The target is a DUF2141 domain-containing protein from Persicobacter.

Target sequence: MRTLITLILLSFACAAQAQSSLVVNVKGLSGPEGKVLFALFSTEEGFPKEWDKAYKQGNLSFSDGACRIVFDDLPEGTYAMMVAHDENDNGKIDTNFIGMPKEAVGISNYPKMGKPDFQKAKFTMNGQDKKTIEITVEKIFG

Starting nanobody, numbered sequentially along its chain: DVQLVESGGGLVQPGGSLRLSCAASESISDFWFMAWYRQGPGEQRELVAVIISDGGTGYADSVKGRFTISRDNAKNMVYLLMSNLRPEDTAVYYCNRGSSAPWGQGTQVTVSS

In silico complex, binder last:
Amino acid sequence: MRTLITLILLSFACAAQAQSSLVVNVKGLSGPEGKVLFALFSTEEGFPKEWDKAYKQGNLSFSDGACRIVFDDLPEGTYAMMVAHDENDNGKIDTNFIGMPKEAVGISNYPKMGKPDFQKAKFTMNGQDKKTIEITVEKIFG
Amino acid sequence: DVQLVESGGGLVQPGGSLRLSCAASESISDFWFMAWYRQGPGEQRELVAVIISDGGTGYADSVKGRFTISRDNAKNMVYLLMSNLRPEDTAVYYCNRGSSAPWGQGTQVTVSS
Repeated sequence: MRTLITLILLSFACAAQAQSSLVVNVKGLSGPEGKVLFALFSTEEGFPKEWDKAYKQGNLSFSDGACRIVFDDLPEGTYAMMVAHDENDNGKIDTNFIGMPKEAVGISNYPKMGKPDFQKAKFTMNGQDKKTIEITVEKIFG
Repeated sequence: DVQLVESGGGLVQPGGSLRLSCAASESISDFWFMAWYRQGPGEQRELVAVIISDGGTGYADSVKGRFTISRDNAKNMVYLLMSNLRPEDTAVYYCNRGSSAPWGQGTQVTVSS
């Protein structure tokens, strides 16, 4: 009984100390409605193009020209995030003749679009943080 | 904000060549890419050529094989070498680090016999 409770408390304590909350406000979306694609990377591996290597990826619909992405119970650590406005709702980022995004994209810590670099894009979640960040999307090619 | 100034346009005969220049007010080495656009009379602005920070280049089909984009990071310059010019290449040419305002004044290229 006491040993089981100690093991459960140790497991619970480790899990509880690893959890943070992140709110991402996506700005620069065109139109009142659409879908936002996102990838949250926890390491440099695959950043920014290989979304299957992201810690989390997904999509959200928006209906008021704004998109707010919430991550609850986020482990303590370093992250970087990409977002894209999926204007044609095909679940993909359409590309141009050189393989670069045609739709609006954004990167954490990038007030202006630039070469994706994990070290520049990264931000830290420290246990029990409640962090709000803003990511602005813009078209690379108009 | 970075300022970009286009130059090198002019009047040229079909089959001629011009070299456009784009001078940046700050280092372009941090830019993911630089691009040339053009806008013909009564037309929308279109992407013509792109150079990426790793040196990769891309071209619209209408100019492929005739235009060459290059950059000199030490001088903060981007170039567009245009060869074998045709009347349909007549446009105002703009450079940009993205696809958004502000746009420069551009440089006029006119190809006429």

All structures and outcomes described here are predictions, and none comes from an experiment.

## Design 1: position 50

The first swap puts serine in place of Val50, a binder residue in CDR2 that rests against the target's Ile98 and Phe141. Predicted affinity falls, so the starting nanobody remains the template, the best design so far. No reliable bound structure emerges, but a small hydroxyl side chain is probably a poor partner for these two hydrophobic residues.

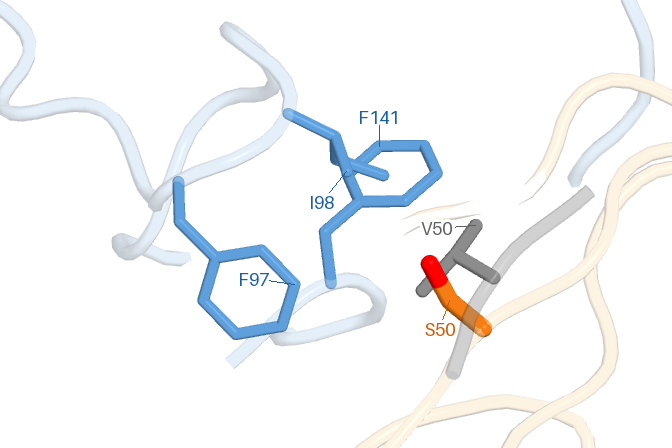
Serine (orange) in place of Val50 (gray), with the target's Phe97, Ile98 and Phe141 (blue). In every panel, a dashed line is a polar contact in that particular model; some don't hold up in repeat predictions, and the text doesn't count them.

## Design 2: positions 53 and 58

This design has aspartate in place of Ser53, which grazes target Lys115, and serine in place of Gly58, which grazes target Phe97 and Ile98. It ranks about level with the template, which stays. Asp53 forms a salt bridge with Lys115 and Ser58 settles against both hydrophobic residues, while binder Phe33 loses target Met100. Gains and losses may cancel.

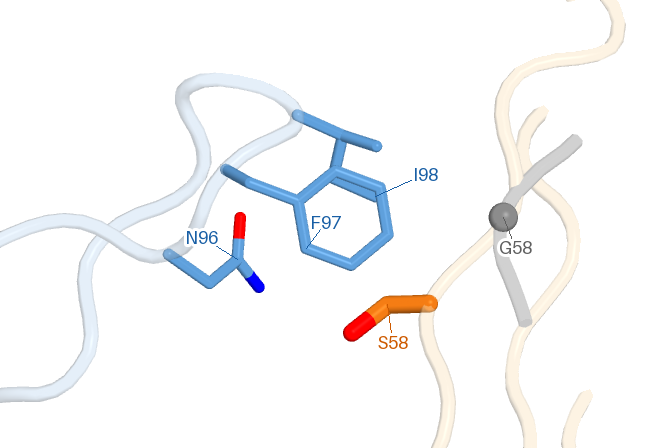
Serine in place of Gly58, with target Asn96, Phe97 and Ile98.

## Design 3: positions 32 and 58

Glutamine goes in place of Trp32, and phenylalanine in place of Gly58 beside target Phe97 and Ile98. The CDR1 tryptophan lies across target Met100, Met113, Gly114, Lys115, Pro116 and Ile140. The pair underperforms in silico and is dropped. The binding geometry is uncertain, and either losing the broad indole ring or crowding position 58 could be responsible.

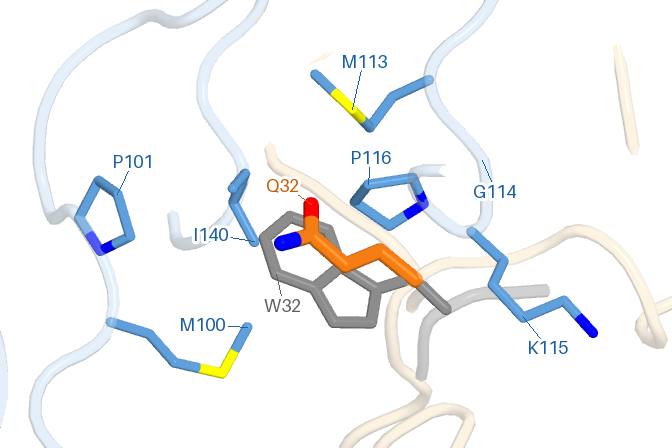
Glutamine in place of Trp32, with target residues including Met100, Met113, Pro116 and Ile140.

## Design 4: positions 32, 58 and 99

Tyrosine in place of the widely engaged Trp32 accompanies leucine in place of the peripheral Gly58 and methionine in place of Ser99. That CDR3 serine hydrogen-bonds to the backbone of target Lys139, leans on target Ile140 and shares a main-chain hydrogen bond with it. The design ranks worse and is set aside. Without a dependable complex, no swap can be singled out, though tyrosine may cover less surface than tryptophan.

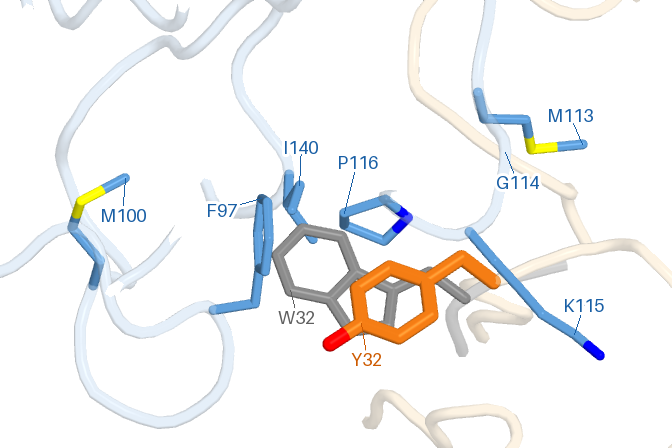
Tyrosine in place of Trp32, with target residues including Met100, Lys115 and Ile140.

## Design 5: positions 33, 50 and 58

The swaps are tryptophan in place of Phe33, threonine in place of Val50 and tryptophan in place of Gly58. On the target, Phe33 contacts Met100, Ile140 and Phe141, Val50 meets Ile98 and Phe141, and Gly58 skims Phe97 and Ile98. The combination is computed to be unfavorable and is not kept. Its contacts are unresolved; added bulk and polarity may both disturb this hydrophobic cluster.

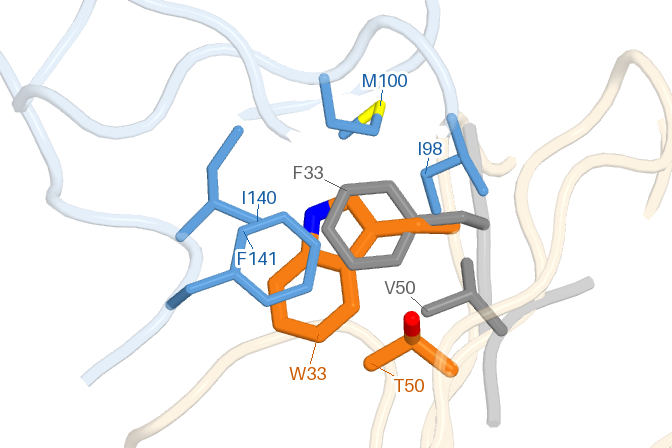
Tryptophan in place of Phe33 and threonine in place of Val50, with target Ile98, Met100, Ile140 and Phe141.

## Design 6: positions 32 and 53

Threonine stands in place of Trp32, which covers the target loop from Met113 to Pro116, and glycine in place of Ser53, near target Lys115. The result is inferior by the score, leaving the template unchanged. No convincing complex is predicted. Every replacement of Trp32 has fared worse, suggesting that its large flat ring matters, although each came with other swaps.

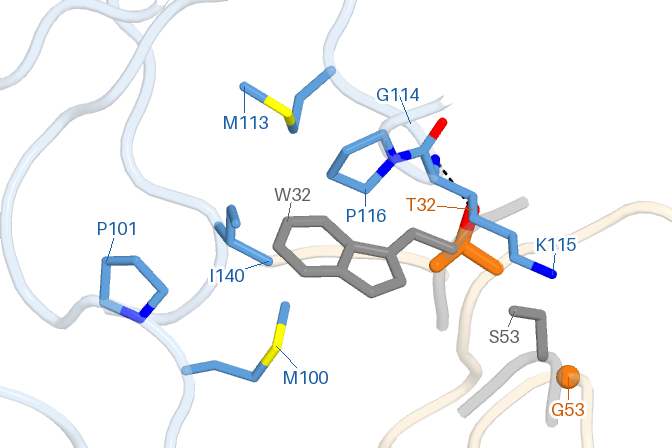
Threonine in place of Trp32 and glycine in place of Ser53, with target residues including Met100, Lys115 and Pro116.

## Design 7: position 99

Asparagine goes in place of Ser99, the hydrogen-bond partner of target Lys139 and Ile140. Predicted affinity is essentially unchanged, and the template keeps serine. Asn99 only brushes target Ile140, Phe141 and Gly142, and binder Phe33 loses target Met100. The contacts do not explain why these losses cost so little.

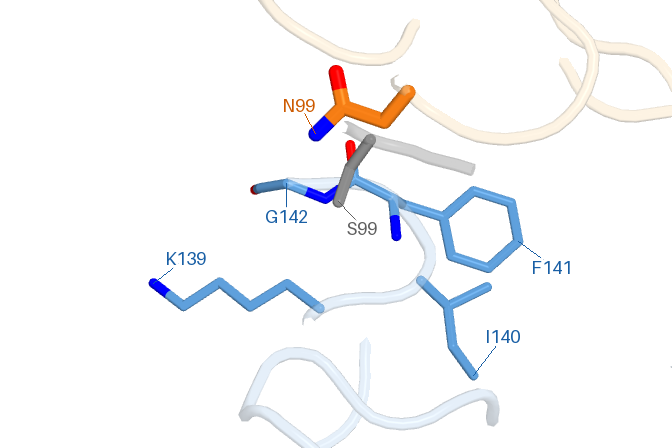
Asparagine in place of Ser99, with target Lys139 through Gly142.

## Design 8: position 57

Here isoleucine is in place of Thr57, a CDR2 residue at the fringe of target Ile98. The design outperforms the template in silico and replaces it. Ile57 makes equally faint contact, so new packing does not account for the gain. A nonpolar side chain may suit the surroundings or the loop's shape.

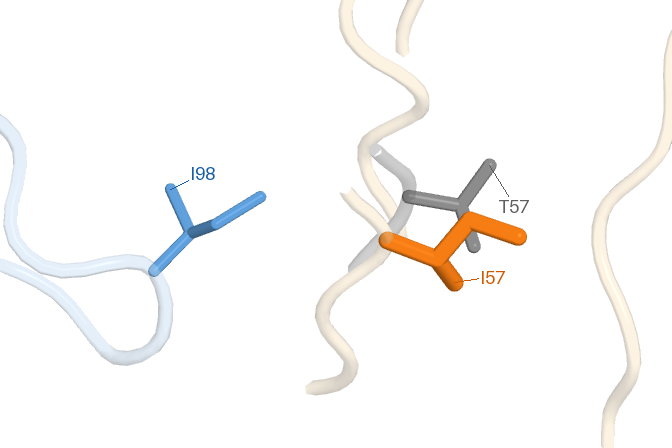
Isoleucine in place of Thr57, with target Ile98.

## Design 9: position 33

Arginine goes in place of Phe33, whose ring sits among target Met100, Ile140 and Phe141. Predicted affinity falls sharply, and phenylalanine stays. The binder cannot be placed reliably. The likely cause is the loss of aromatic packing, together with the cost of stripping water from a charged group among nonpolar neighbors.

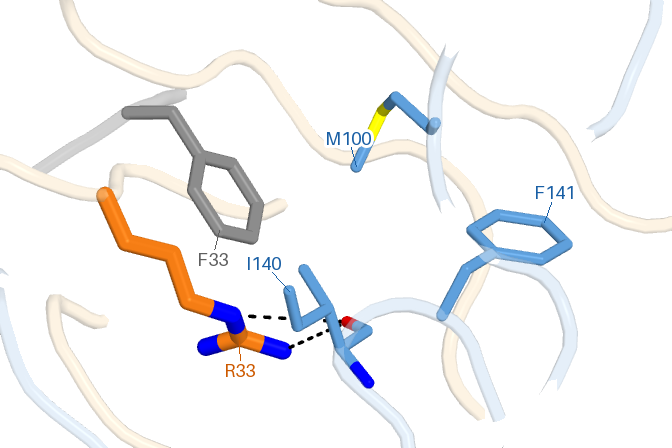
Arginine in place of Phe33, with target Met100, Ile140 and Phe141.

## Design 10: position 50

The swap is leucine in place of Val50, which now touches target Phe97, Ile98 and Phe141. It ranks far worse and is discarded. No trustworthy bound geometry is available. Since both serine and leucine underperform in silico, the site seems to select for valine's compact, branched shape as well as its hydrophobicity.

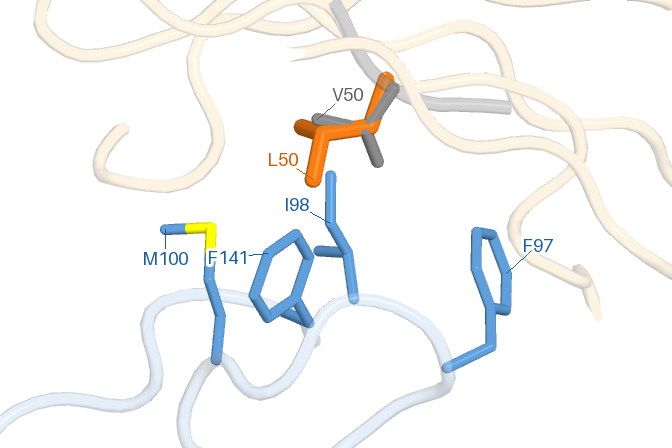
Leucine in place of Val50, with target Phe97, Ile98, Met100 and Phe141.

## Design 11: position 52

Leucine goes in place of Ile52, which lies against target Ile98. This design is superior by the score and becomes the template. Leu52 keeps the same partner, so the contacts offer no clear explanation. The two side chains are isomers, and moving the branch outward may give a more comfortable fit.

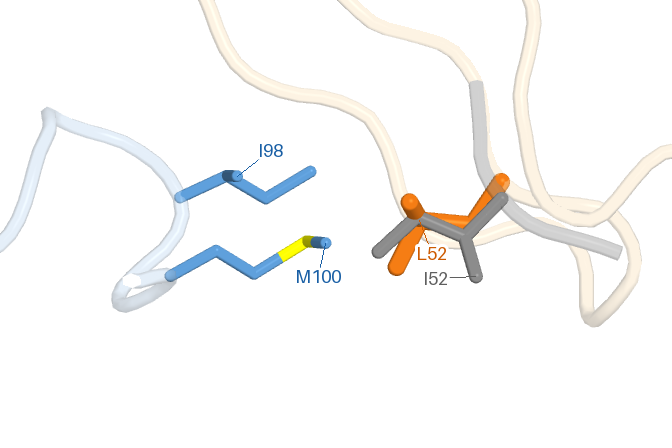
Leucine in place of Ile52, with target Ile98 and Met100.

## Design 12: positions 33 and 52

Tryptophan in place of Phe33 is paired with glycine in place of Leu52. The former residue contacts target Met100, Ile140 and Phe141, and the latter target Ile98. The pair is computed to be strongly unfavorable, and the template stands.

The binder shifts: Trp33 retains only Phe141, and Gly52 has no stable partner. Binder Asp30 gains a main-chain hydrogen bond with target Lys115, which Ser53 also presses against, but Trp32, Leu47 and Val50 lose target Gly114, Phe141 and Phe97, respectively. A larger ring, a vacated space or both may unseat the cluster.

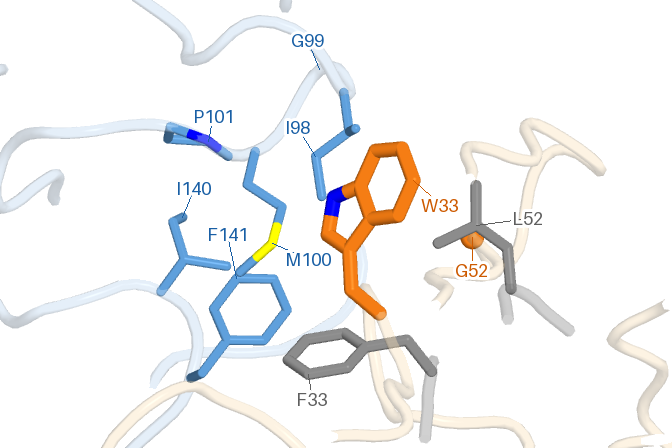
Tryptophan in place of Phe33 and glycine in place of Leu52, with target residues including Ile98, Met100 and Phe141.

## Design 13: position 58

Serine in place of Gly58, still marginal to target Phe97 and Ile98, now comes alone. The design underperforms heavily in silico, and glycine stays. Its bound structure is uncertain. A side chain may crowd the interface or strain the backbone, but the same swap was tolerated in design 2, so any such cost apparently depends on context: positions 52, 53 and 57 all differ here.

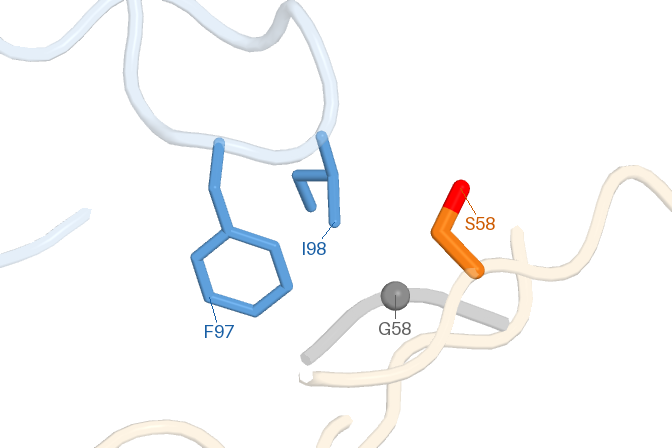
Serine in place of Gly58, with target Phe97 and Ile98.

## Design 14: positions 56 and 99

Arginine goes in place of Gly56, which skims target Ile98, and alanine in place of Ser99, which hydrogen-bonds to target Lys139 and Ile140. Predicted affinity rises, and both swaps enter the template.

Ala99 gives up the Lys139 bond but keeps the main-chain bond to Ile140 and nestles against it. Binder Tyr37 gains a hydrogen bond to the backbone of target Phe141. Arg56 lies near target Lys49, a potentially repulsive pairing. The contacts make alanine the more plausible contributor, but neither swap is tested alone.

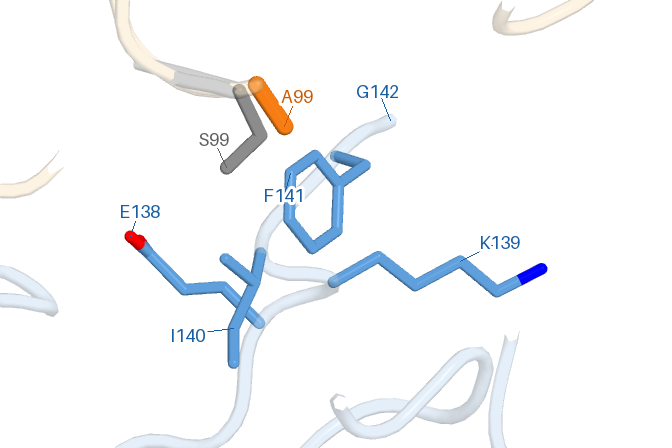
Alanine in place of Ser99, with target Glu138 through Gly142.

## Design 15: position 58

Aspartate is in place of Gly58, at the edge of target Phe97 and Ile98. The design is markedly inferior by the score and is not retained. Asp58 presses against both residues, while binder Val50 loses Phe97. The closer contact probably carries a price, since a carboxylate loses hydration there without finding a polar partner.

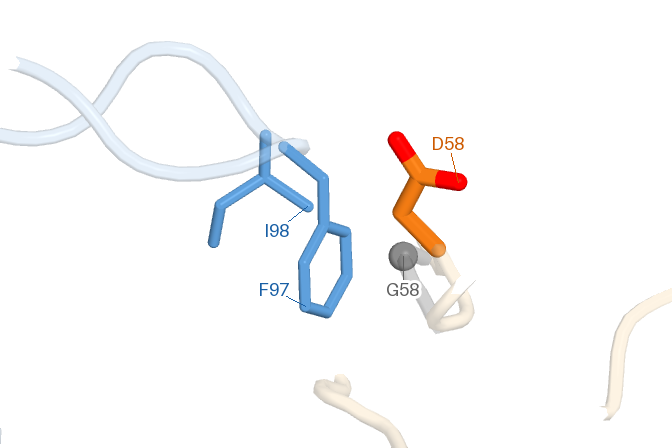
Aspartate in place of Gly58, with target Phe97 and Ile98.

## Design 16: position 100

Alanine goes in place of Ser100, a CDR3 residue that scarcely reaches target Glu138. The ranking hardly moves, and serine stays. Ala100 is just as loosely engaged, suggesting that the hydroxyl contributes little in this template.

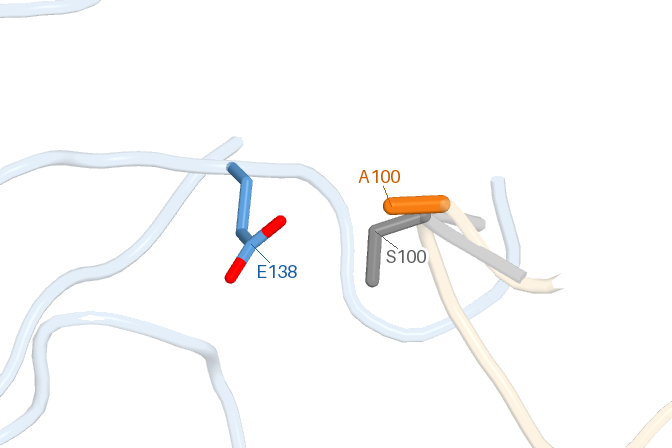
Alanine in place of Ser100, with target Glu138.

## Design 17: positions 33, 58 and 59

This design has aspartate in place of each of Phe33, Gly58 and Tyr59. Phe33 currently rests on target Ile140 and Phe141; the other two brush target Phe97, with Gly58 also near Ile98. Predicted affinity falls steeply, and none is kept. No credible complex results. Negative charge facing a hydrophobic surface is a likely cause, though the individual effects cannot be separated.

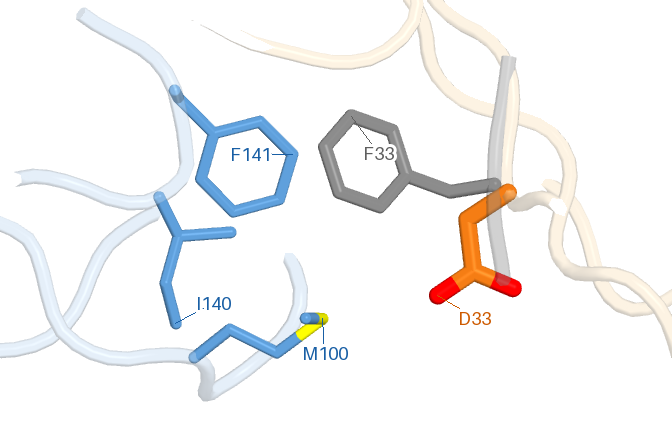
Aspartate in place of Phe33, overlaid on the template's pose, with target Met100, Ile140 and Phe141.

## Design 18: positions 53, 57 and 98

The swaps are methionine in place of Ser53, tryptophan in place of Ile57 and methionine in place of Gly98. The old residues lightly touch target Lys115, Ile98 and Ile140, respectively. The design ranks better, and all three are carried forward.

Met53 and Trp57 remain peripheral, whereas binder Met98 lies against target Met113 and Ile140. Binder Trp32 relinquishes Met113, Tyr37 moves its hydrogen bond and packing from target Phe141 to Gly142, and Leu47 gains target Asn96. Met98 may fill a hydrophobic gap, but no variant isolates its contribution.

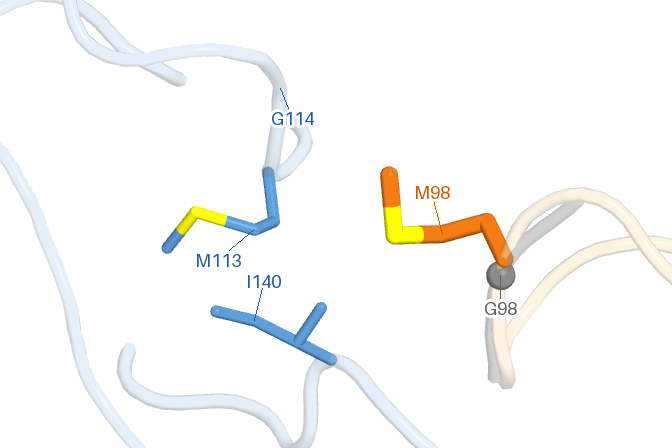
Methionine in place of Gly98, with target Met113, Gly114 and Ile140.

## What the predictions favor

Design 18 is the best overall and ranks far better than the start, from which it differs by Leu52, Met53, Arg56, Trp57, Met98 and Ala99. Its interface is modelled with confidence.

Final sequence: DVQLVESGGGLVQPGGSLRLSCAASESISDFWFMAWYRQGPGEQRELVAVILMDGRWGYADSVKGRFTISRDNAKNMVYLLMSNLRPEDTAVYYCNRMASAPWGQGTQVTVSS

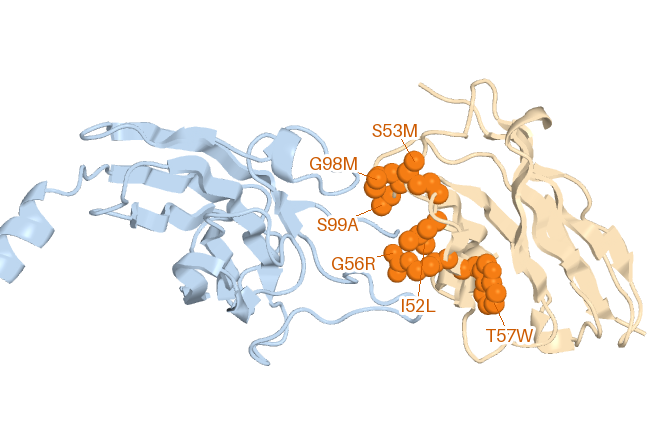
The final complex, with the target pale blue, the binder pale orange and the side chains that differ from the start as orange spheres.

The predictions favor a closely fitted hydrophobic face over the target's Phe97, Ile98, Met100, Ile140 and Phe141. On the binder, this means a broad aromatic ring at Trp32, which also covers target Gly114 to Pro116, phenylalanine at 33, compact valine at 50 and leucine at 52. Framework Leu47 and Ala60 complete the packing around target Phe97, although neither was varied.

Along the target's C-terminal stretch, the favored binder holds the backbone through hydrogen bonds from Ala99 and Tyr37, with nonpolar contact from Met98 and Trp103. Binder Ser100 also hydrogen-bonds to target Glu138. Support for Met53, Arg56, Trp57, Met98 and Ala99 comes only from combined swaps, though isoleucine alone shows a computed benefit from a nonpolar residue at 57.

The predictions disfavor charge at binder positions 33 and 58, a polar or longer side chain at 50, and combinations that remove Trp32 or Leu52. Glycine is the safest choice at 58, where added contact with the target never brings a better ranking.